The binder covers a patch of the bacterial endoribonuclease YoeB where beta strands, flanked by loops and part of a helix, present hydrophobic side chains among charged ones.

Target sequence: MASFLSKQAKKDAKKIASSGLKSQAQTLLEILQTNPYQPPYEKLVGNLAGYYSRRINIQHRLVYEIHEQERIVRVLRMWTHYE

The starting design, a helical minibinder of 94 residues: NKKKKRRKRIRKHKKKLAKLLKEMINDLANGKIPSAISKGIQLVAYAKKKGFLKYAKAIYDLIQKIFGDEDEDDDEDALKIHLIDLEDILDQIQ

This is the structural model for those sequences.
């Protein structure tokens, strides 16, 4: 599947890279291209129903949505602002 | 003892903070904008009053981004991003 970053996720990717987390984020992006359902992941609920998340580290998570018909994954965020 | 009572009171206030935030998020997700704005203002005031300054700042910054003039971007993902960010704060409180 092809993965695409939202406008915000592109900004987040720069912060991830400058924080020394580039390889961790790249590993997740490769998983999303191969199989976005490959464990481990969290299927979000409530107001975030239909979204998925994967941990980059203890602080940051990568949040994405899957468009099955188009065979694309959209990465919405990969930065958690709060300490 | 005093230490145990203080922890219980802090936990009670955090519970109320989380409840108010959850109500604001639900309103925003359902397009109830005036109600979401009102609850957001009350939420920030409550957080500041109870000494949750980190959460008060985080919530205030998001409110300005969501409802202020700064969020003039025609990004189709804007609402999705705002909900994700608010839910992250809620998770940190709980």
């Amino acid at each position: 599947m092809a993965s695409f970053l939202s406008k915000q996720a592109k900004k987040d990717a720069k912060k991830i890279a400058s924080s020394g987390l580039k390889s961790q984020a790249q590993t997740l992006l490769e998983i999303l291209q191969t199989n976005p359902y490959q464990p481990p992941y969290e299927k979000l609920v409530g107001n975030l129903a239909g979204y998925y998340s994967r941990r980059i580290n203890i602080q940051h998570r990568l949040v994405y949505e899957i468009h099955e018909q188009e065979r694309i994954v959209r990465v919405l965020r990969m930065w958690t602002h709060y300490e | 003892n005093k230490k145990k009572k203080r922890r219980k009171r802090i936990r009670k206030h955090k519970k109320k903070l989380a409840k108010l935030l959850k109500e604001m998020i639900n309103d925003l997700a359902n397009g109830k904008i005036p109600s979401a704005i009102s609850k957001g203002i009350q939420l920030v005031a409550y957080a500041k009053k109870k000494g949750f300054l980190k959460y008060a700042k985080a919530i205030y910054d998001l409110i300005q981004k969501i409802f202020g003039d700064e969020d003039e971007d025609d990004d189709e993902d804007a609402l999705k991003i705002h909900l994700i960010d608010l839910e992250d704060i809620l998770d940190q409180i709980q």

Nothing here is measured in a lab: every structure and every outcome is computed.

At the start, binder helix 4 lies across the target's strands. Its K80, I81 and I84 meet target L76, while its D77, D85 and D88 pair with target R74, R77 and R61, respectively. Binder helix 1 touches the loop at target N47. Each candidate mutates the running best, initially the starting design, and is compared with it. Mutations are always in the binder and carry forward only when stated.

Does the Q92->M variant outperform the running best at binding?

Prediction: No, they perform alike. In helix 4, Q92 rests against target Y82, and methionine keeps that contact while also reaching target E83. Elsewhere, binder D73 loses its salt bridge to target K7 and binder E87 its hydrogen bond to target N47, so gains and losses may cancel.

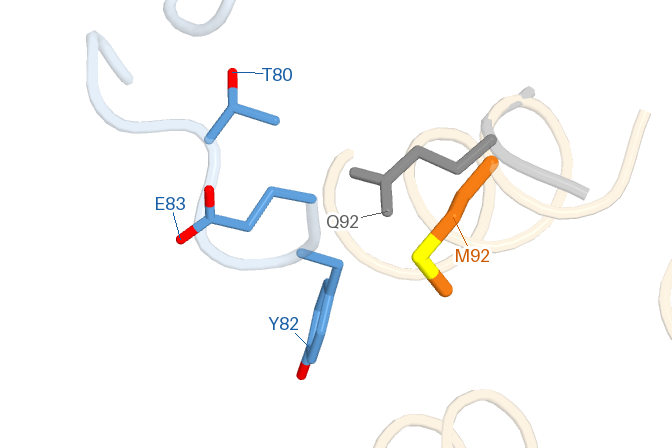
Q92->M near target T80, Y82 and E83, with the old side chain gray, the new one orange and target residues blue. These views use one predicted model apiece and draw its polar contacts as dashes; some don't hold up in repeat predictions, and the text doesn't count them.

Does binding survive K54->E with E76->G intact?

Prediction: No, it weakens sharply, and no reliable complex emerges. K54 in helix 3 grazes target E83, and loop residue E76 forms a salt bridge with target R74. Putting an acid near an acid could hurt, as could deleting the bridge.

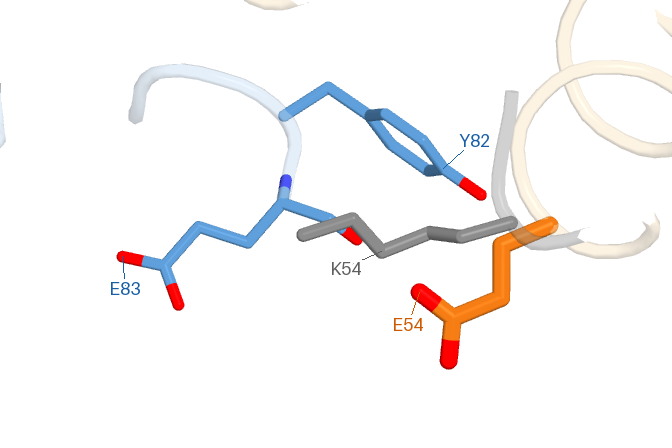
K54->E near target Y82 and E83.

Relative to the running best, is the R9->Y variant a tighter or a looser binder?

Prediction: Neither; affinity is about the same. Position 9 in helix 1 makes no lasting target contact with either side chain. The bridge from binder D73 to target K7 disappears, apparently at little cost.

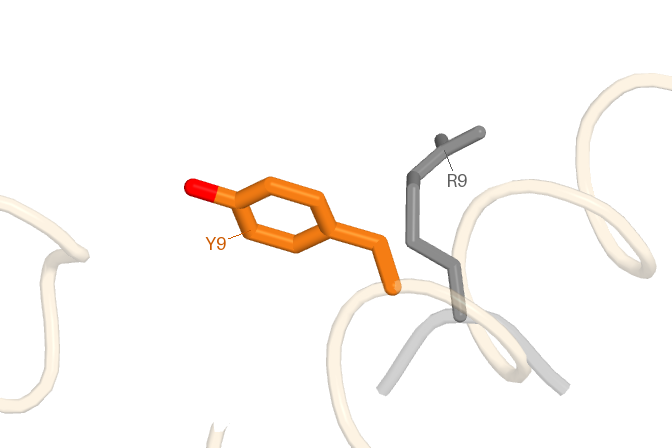
R9->Y, with no target residue close enough to draw.

What's the binding verdict on K54->N with Q92->F?

Prediction: Unfavorable, with weaker binding and an uncertain placement. Asparagine removes a positive charge near target E83, and phenylalanine puts a rigid ring where glutamine met target Y82. Either could be responsible.

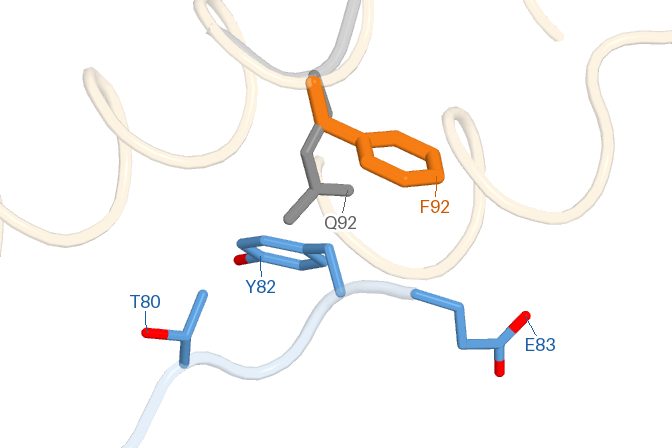
Q92->F near target T80, Y82 and E83.

Does pairing I81->M with Q92->Y improve on the running best?

Prediction: No, it falls far short, with no dependable binding arrangement. I81 in helix 4 nestles among target Q8, L76 and R77, where flexible methionine may fit less snugly than branched isoleucine. A second aromatic side chain at 92, beside target Y82, is also suspect.

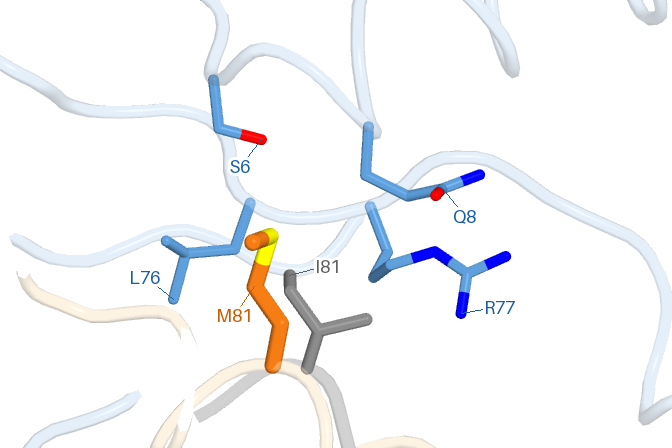
I81->M near target S6, Q8, L76 and R77.

Does binding hold up under N26->D with I81->N?

Prediction: No, it weakens greatly, leaving the binder's position unresolved. N26 in helix 1 hydrogen-bonds to target N47, and aspartate cannot act as a side-chain donor. Asparagine at 81 brings a polar group to hydrophobic target L76. Both are plausible costs.

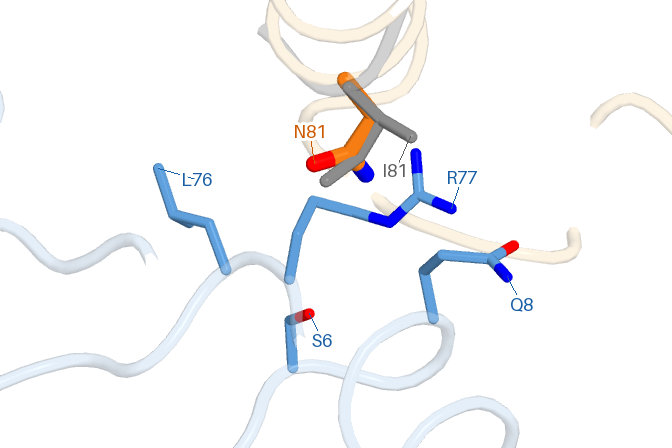
I81->N near target S6, Q8, L76 and R77.

Is the variant with I25->Q and Q92->M a tighter or a looser binder?

Prediction: Tighter. In helix 1, I25 simply leans on target N47, whereas glutamine keeps the contact and adds a hydrogen bond, amide to amide. M92 stays against target Y82. Binder D77 gains contacts with target S6 and L76, although binder E87 loses its hydrogen bond to target N47 and binder K65 nears the like-charged target R77.

Since Q92->M alone changes little, Q25 probably supplies the gain, perhaps with help from M92. Both mutations enter the running best.

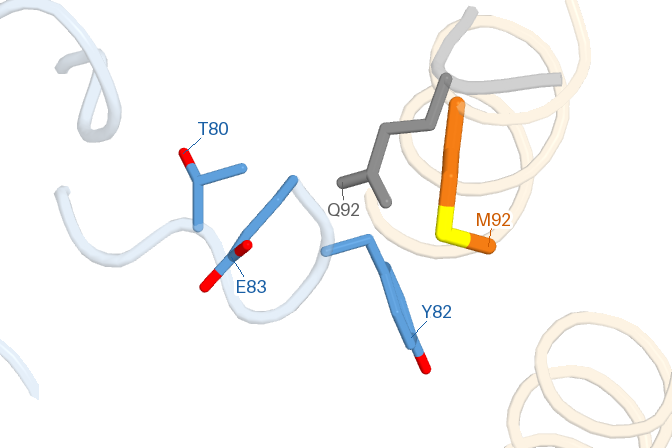
Q92->M near target T80, Y82 and E83.

How does I84->F fare for binding?

Prediction: Very unfavorably, with no trustworthy complex. I84 sits mid-interface in helix 4, against target V63, L76 and R77. Phenylalanine is also hydrophobic, so the likely problem is the size and shape of its ring.

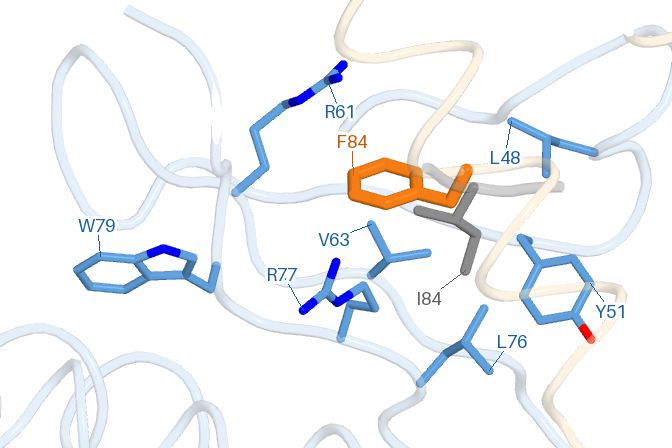
I84->F among target L48, Y51, R61, V63, L76, R77 and W79.

Does the A58->W variant bind better than the running best?

Prediction: No, it does much worse and cannot be placed with confidence. The methyl group of A58 in helix 3 touches target Y82, which probably leaves no room for tryptophan.

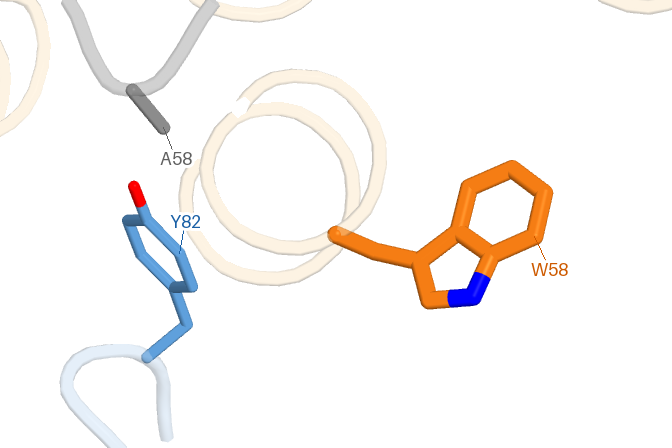
A58->W beside target Y82, with the variant laid onto the earlier design's pose.

Does binding come through K80->Q with I89->T intact?

Prediction: No, it drops steeply, and no clear binding mode remains. In helix 4, K80 lies along target Y51 and L76 and forms a salt bridge with target E65, though it is also near positive target R74. Glutamine cannot make that bridge. Threonine, meanwhile, offers target Y82 less hydrophobic surface than I89 does. The two effects cannot be separated.

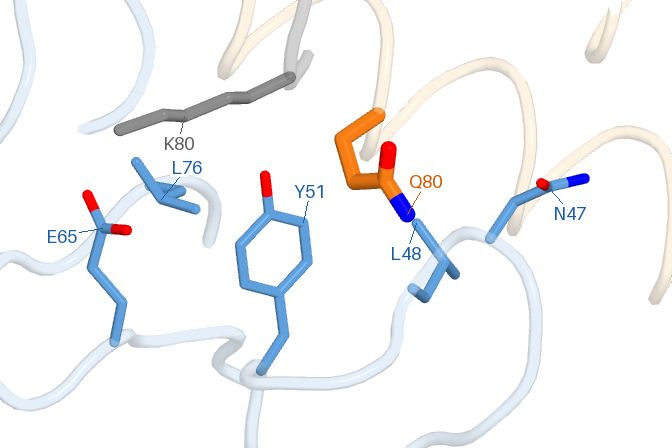
K80->Q near target N47, L48, Y51, E65 and L76, with the variant laid onto the earlier design's pose.

Do E72->D and M92->R together make a tighter or a looser binder?

Prediction: Far looser, without a reliable placement. Loop residue E72 has no persistent target contact, while M92 lies against target Y82. A bulky, charged arginine there seems a likelier cause than the shortened acid, though neither is tested alone.

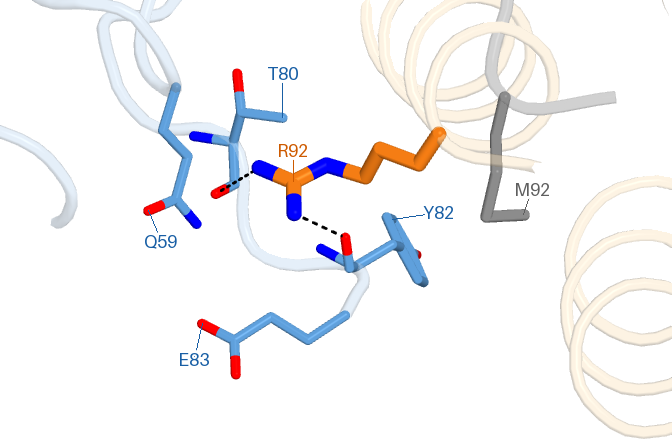
M92->R near target Q59, T80, Y82 and E83.

What's the verdict on binding for I81->T with L83->V?

Prediction: Strongly unfavorable, and the complex is uncertain. Threonine keeps isoleucine's branching but offers a smaller, more polar surface to target Q8, L76 and R77. L83 only brushes target N47 and L48, yet valine may destabilize helix 4. All three replacements of I81 accompany large losses, each with a second mutation present.

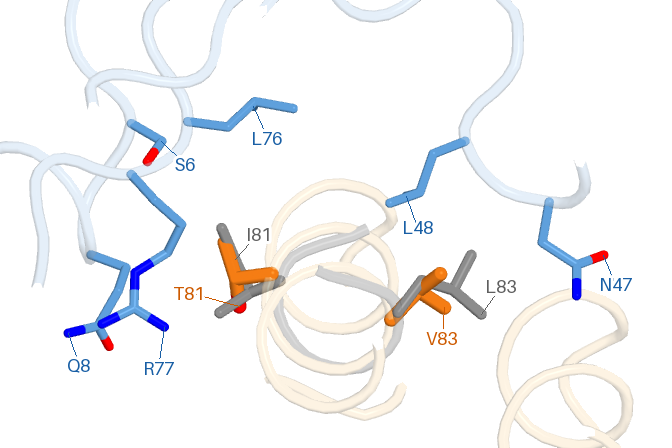
I81->T and L83->V near target S6, Q8, N47, L48, L76 and R77.

Does the E87->I variant outperform the running best at binding?

Prediction: No, it underperforms. Both side chains at this helix 4 position touch target L48, and binder L83 and I84 now join them. However, binder Q25 loses its packing against target N47, and binder D77 draws away from target S6 and E65. The extra hydrophobic contact may shift the binder at the expense of its fit elsewhere.

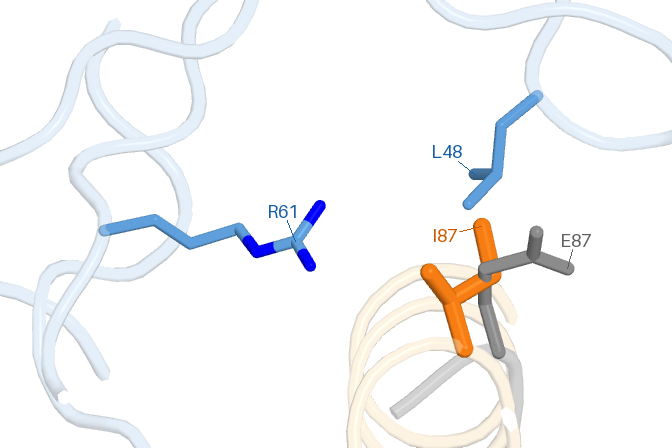
E87->I near target L48 and R61.

Does binding survive D77->H with L83->W?

Prediction: No, it weakens severely, with no dependable arrangement. D77 in helix 4 touches target S6 and L76 and, despite nearby acidic target E65, forms a salt bridge with target R74. Histidine gives up the charge for that bridge, while tryptophan at 83 may crowd target N47 and L48. Either could explain the loss.

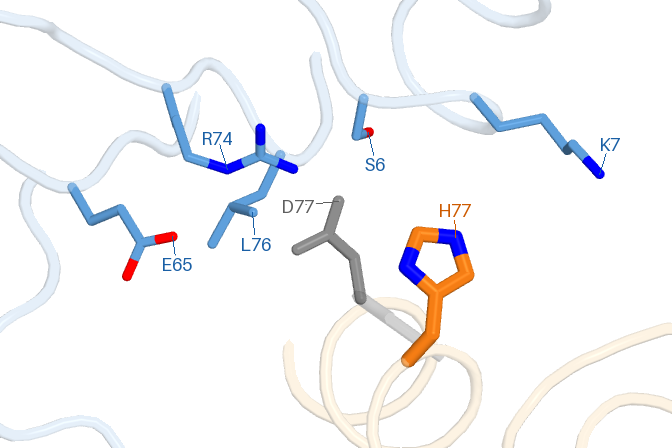
D77->H near target S6, K7, E65, R74 and L76, with the variant laid onto the earlier design's pose.

Is the variant with E72->D and E87->Q tighter or looser than the running best?

Prediction: Tighter. Where E72 has no stable partner, D72 forms a salt bridge with target K7. Q87 keeps the contact with target L48 and sheds a charge beside that hydrophobic residue, while retaining glutamate's shape and polarity, unlike isoleucine. Either or both may help, and both are carried forward.

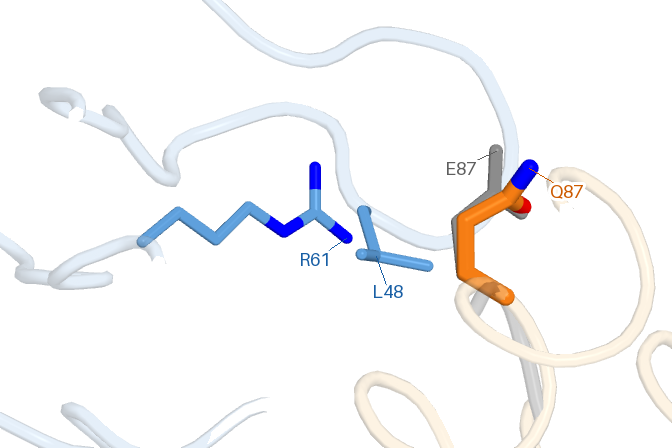
E87->Q near target L48 and R61.

What's the binding verdict on L83->M?

Prediction: Unfavorable, with weaker binding. Leucine only skims target N47 and L48, while methionine settles against target L48. That added contact does not explain the decline.

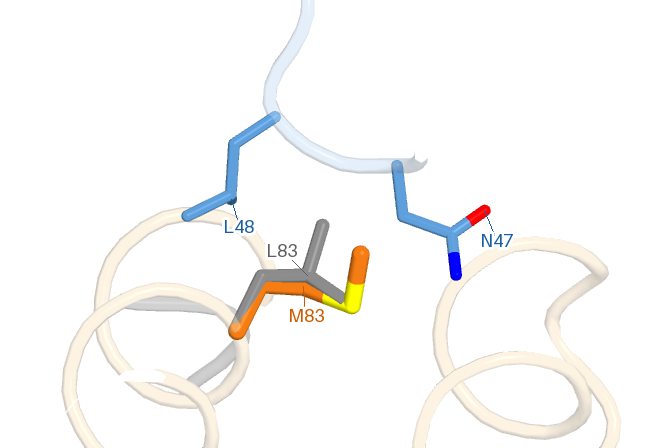
L83->M near target N47 and L48.

Does combining Q25->D with D88->L beat the running best?

Prediction: No, it does far worse, and its position on the target is unresolved. Shorter, charged aspartate may not reproduce the hydrogen bond from Q25 to target N47. In helix 4, D88 touches target T80 and Y82 and forms a salt bridge with target R61, which leucine cannot do. Two polar links are at risk together.

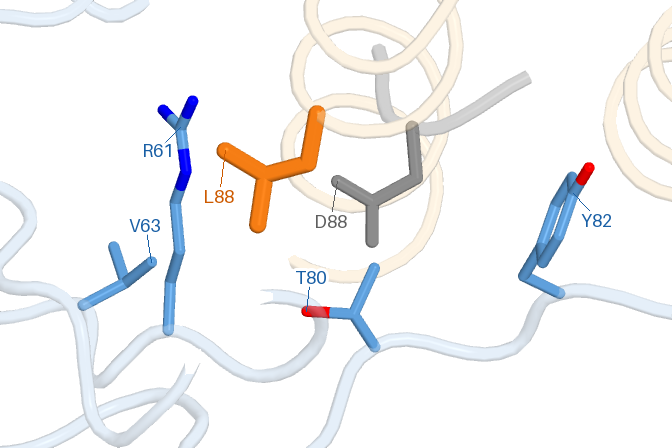
D88->L near target R61, V63, T80 and Y82.

Does binding remain intact with I37->K?

Prediction: Yes, and it improves greatly. Position 37 in helix 2 has no steady contact with the target before or after, so contacts do not explain the gain. An effect on the binder's own fold or charge is possible. The mutation is kept.

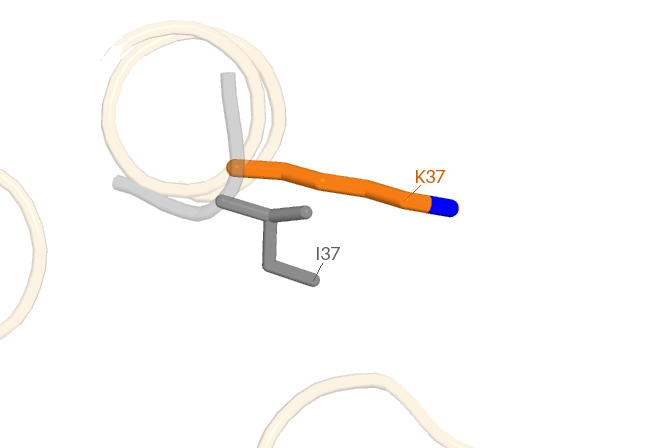
I37->K, with no target residue close enough to draw.

The overall best design therefore carries I25->Q, I37->K, E72->D, E87->Q and Q92->M. It has a confidently modelled interface and is predicted to bind far better than the start.

Final sequence: NKKKKRRKRIRKHKKKLAKLLKEMQNDLANGKIPSAKSKGIQLVAYAKKKGFLKYAKAIYDLIQKIFGDEDDDDDEDALKIHLIDLQDILDMIQ

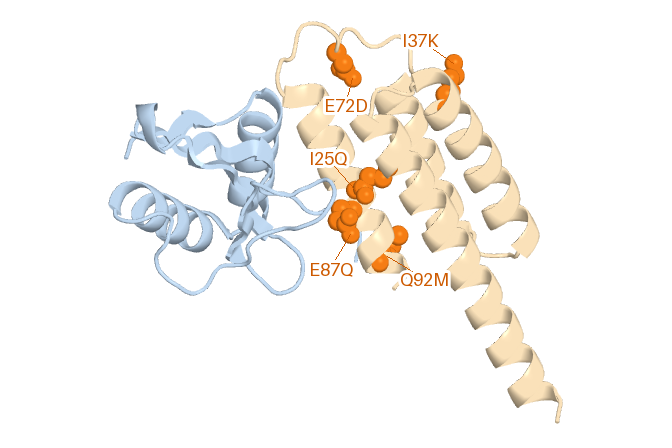
The final complex, with the target pale blue, the binder pale orange and side chains that differ from the start as orange spheres.

The predictions favor a binder whose helix 4 sets isoleucines at 81 and 84 against target L76 and R77, with I84 also meeting target V63. Around them they favor complementary charges: binder E76 and D77 for target R74, binder K80 for target E65, binder D85 for target R77 and binder D88 for target R61. Much of this support comes from modelled contacts and paired mutations, so individual contributions remain uncertain.

At the edges, the favored design offers amides at 25 and 26 to target N47, glutamine at 87 to target L48, and alanine at 58, isoleucine at 89 and methionine or glutamine at 92 to target Y82. Away from the interface, lysine is preferred over isoleucine at 37. Aspartate at 72 is retained, although its bridge to target K7 does not persist in the final model.

The predictions argue against large rings at 58 and 84, isoleucine at 87 and methionine at 83. Less directly, they discourage replacing I81, removing the charges at 76, 77, 80 or 88, and putting an aromatic residue or arginine at 92.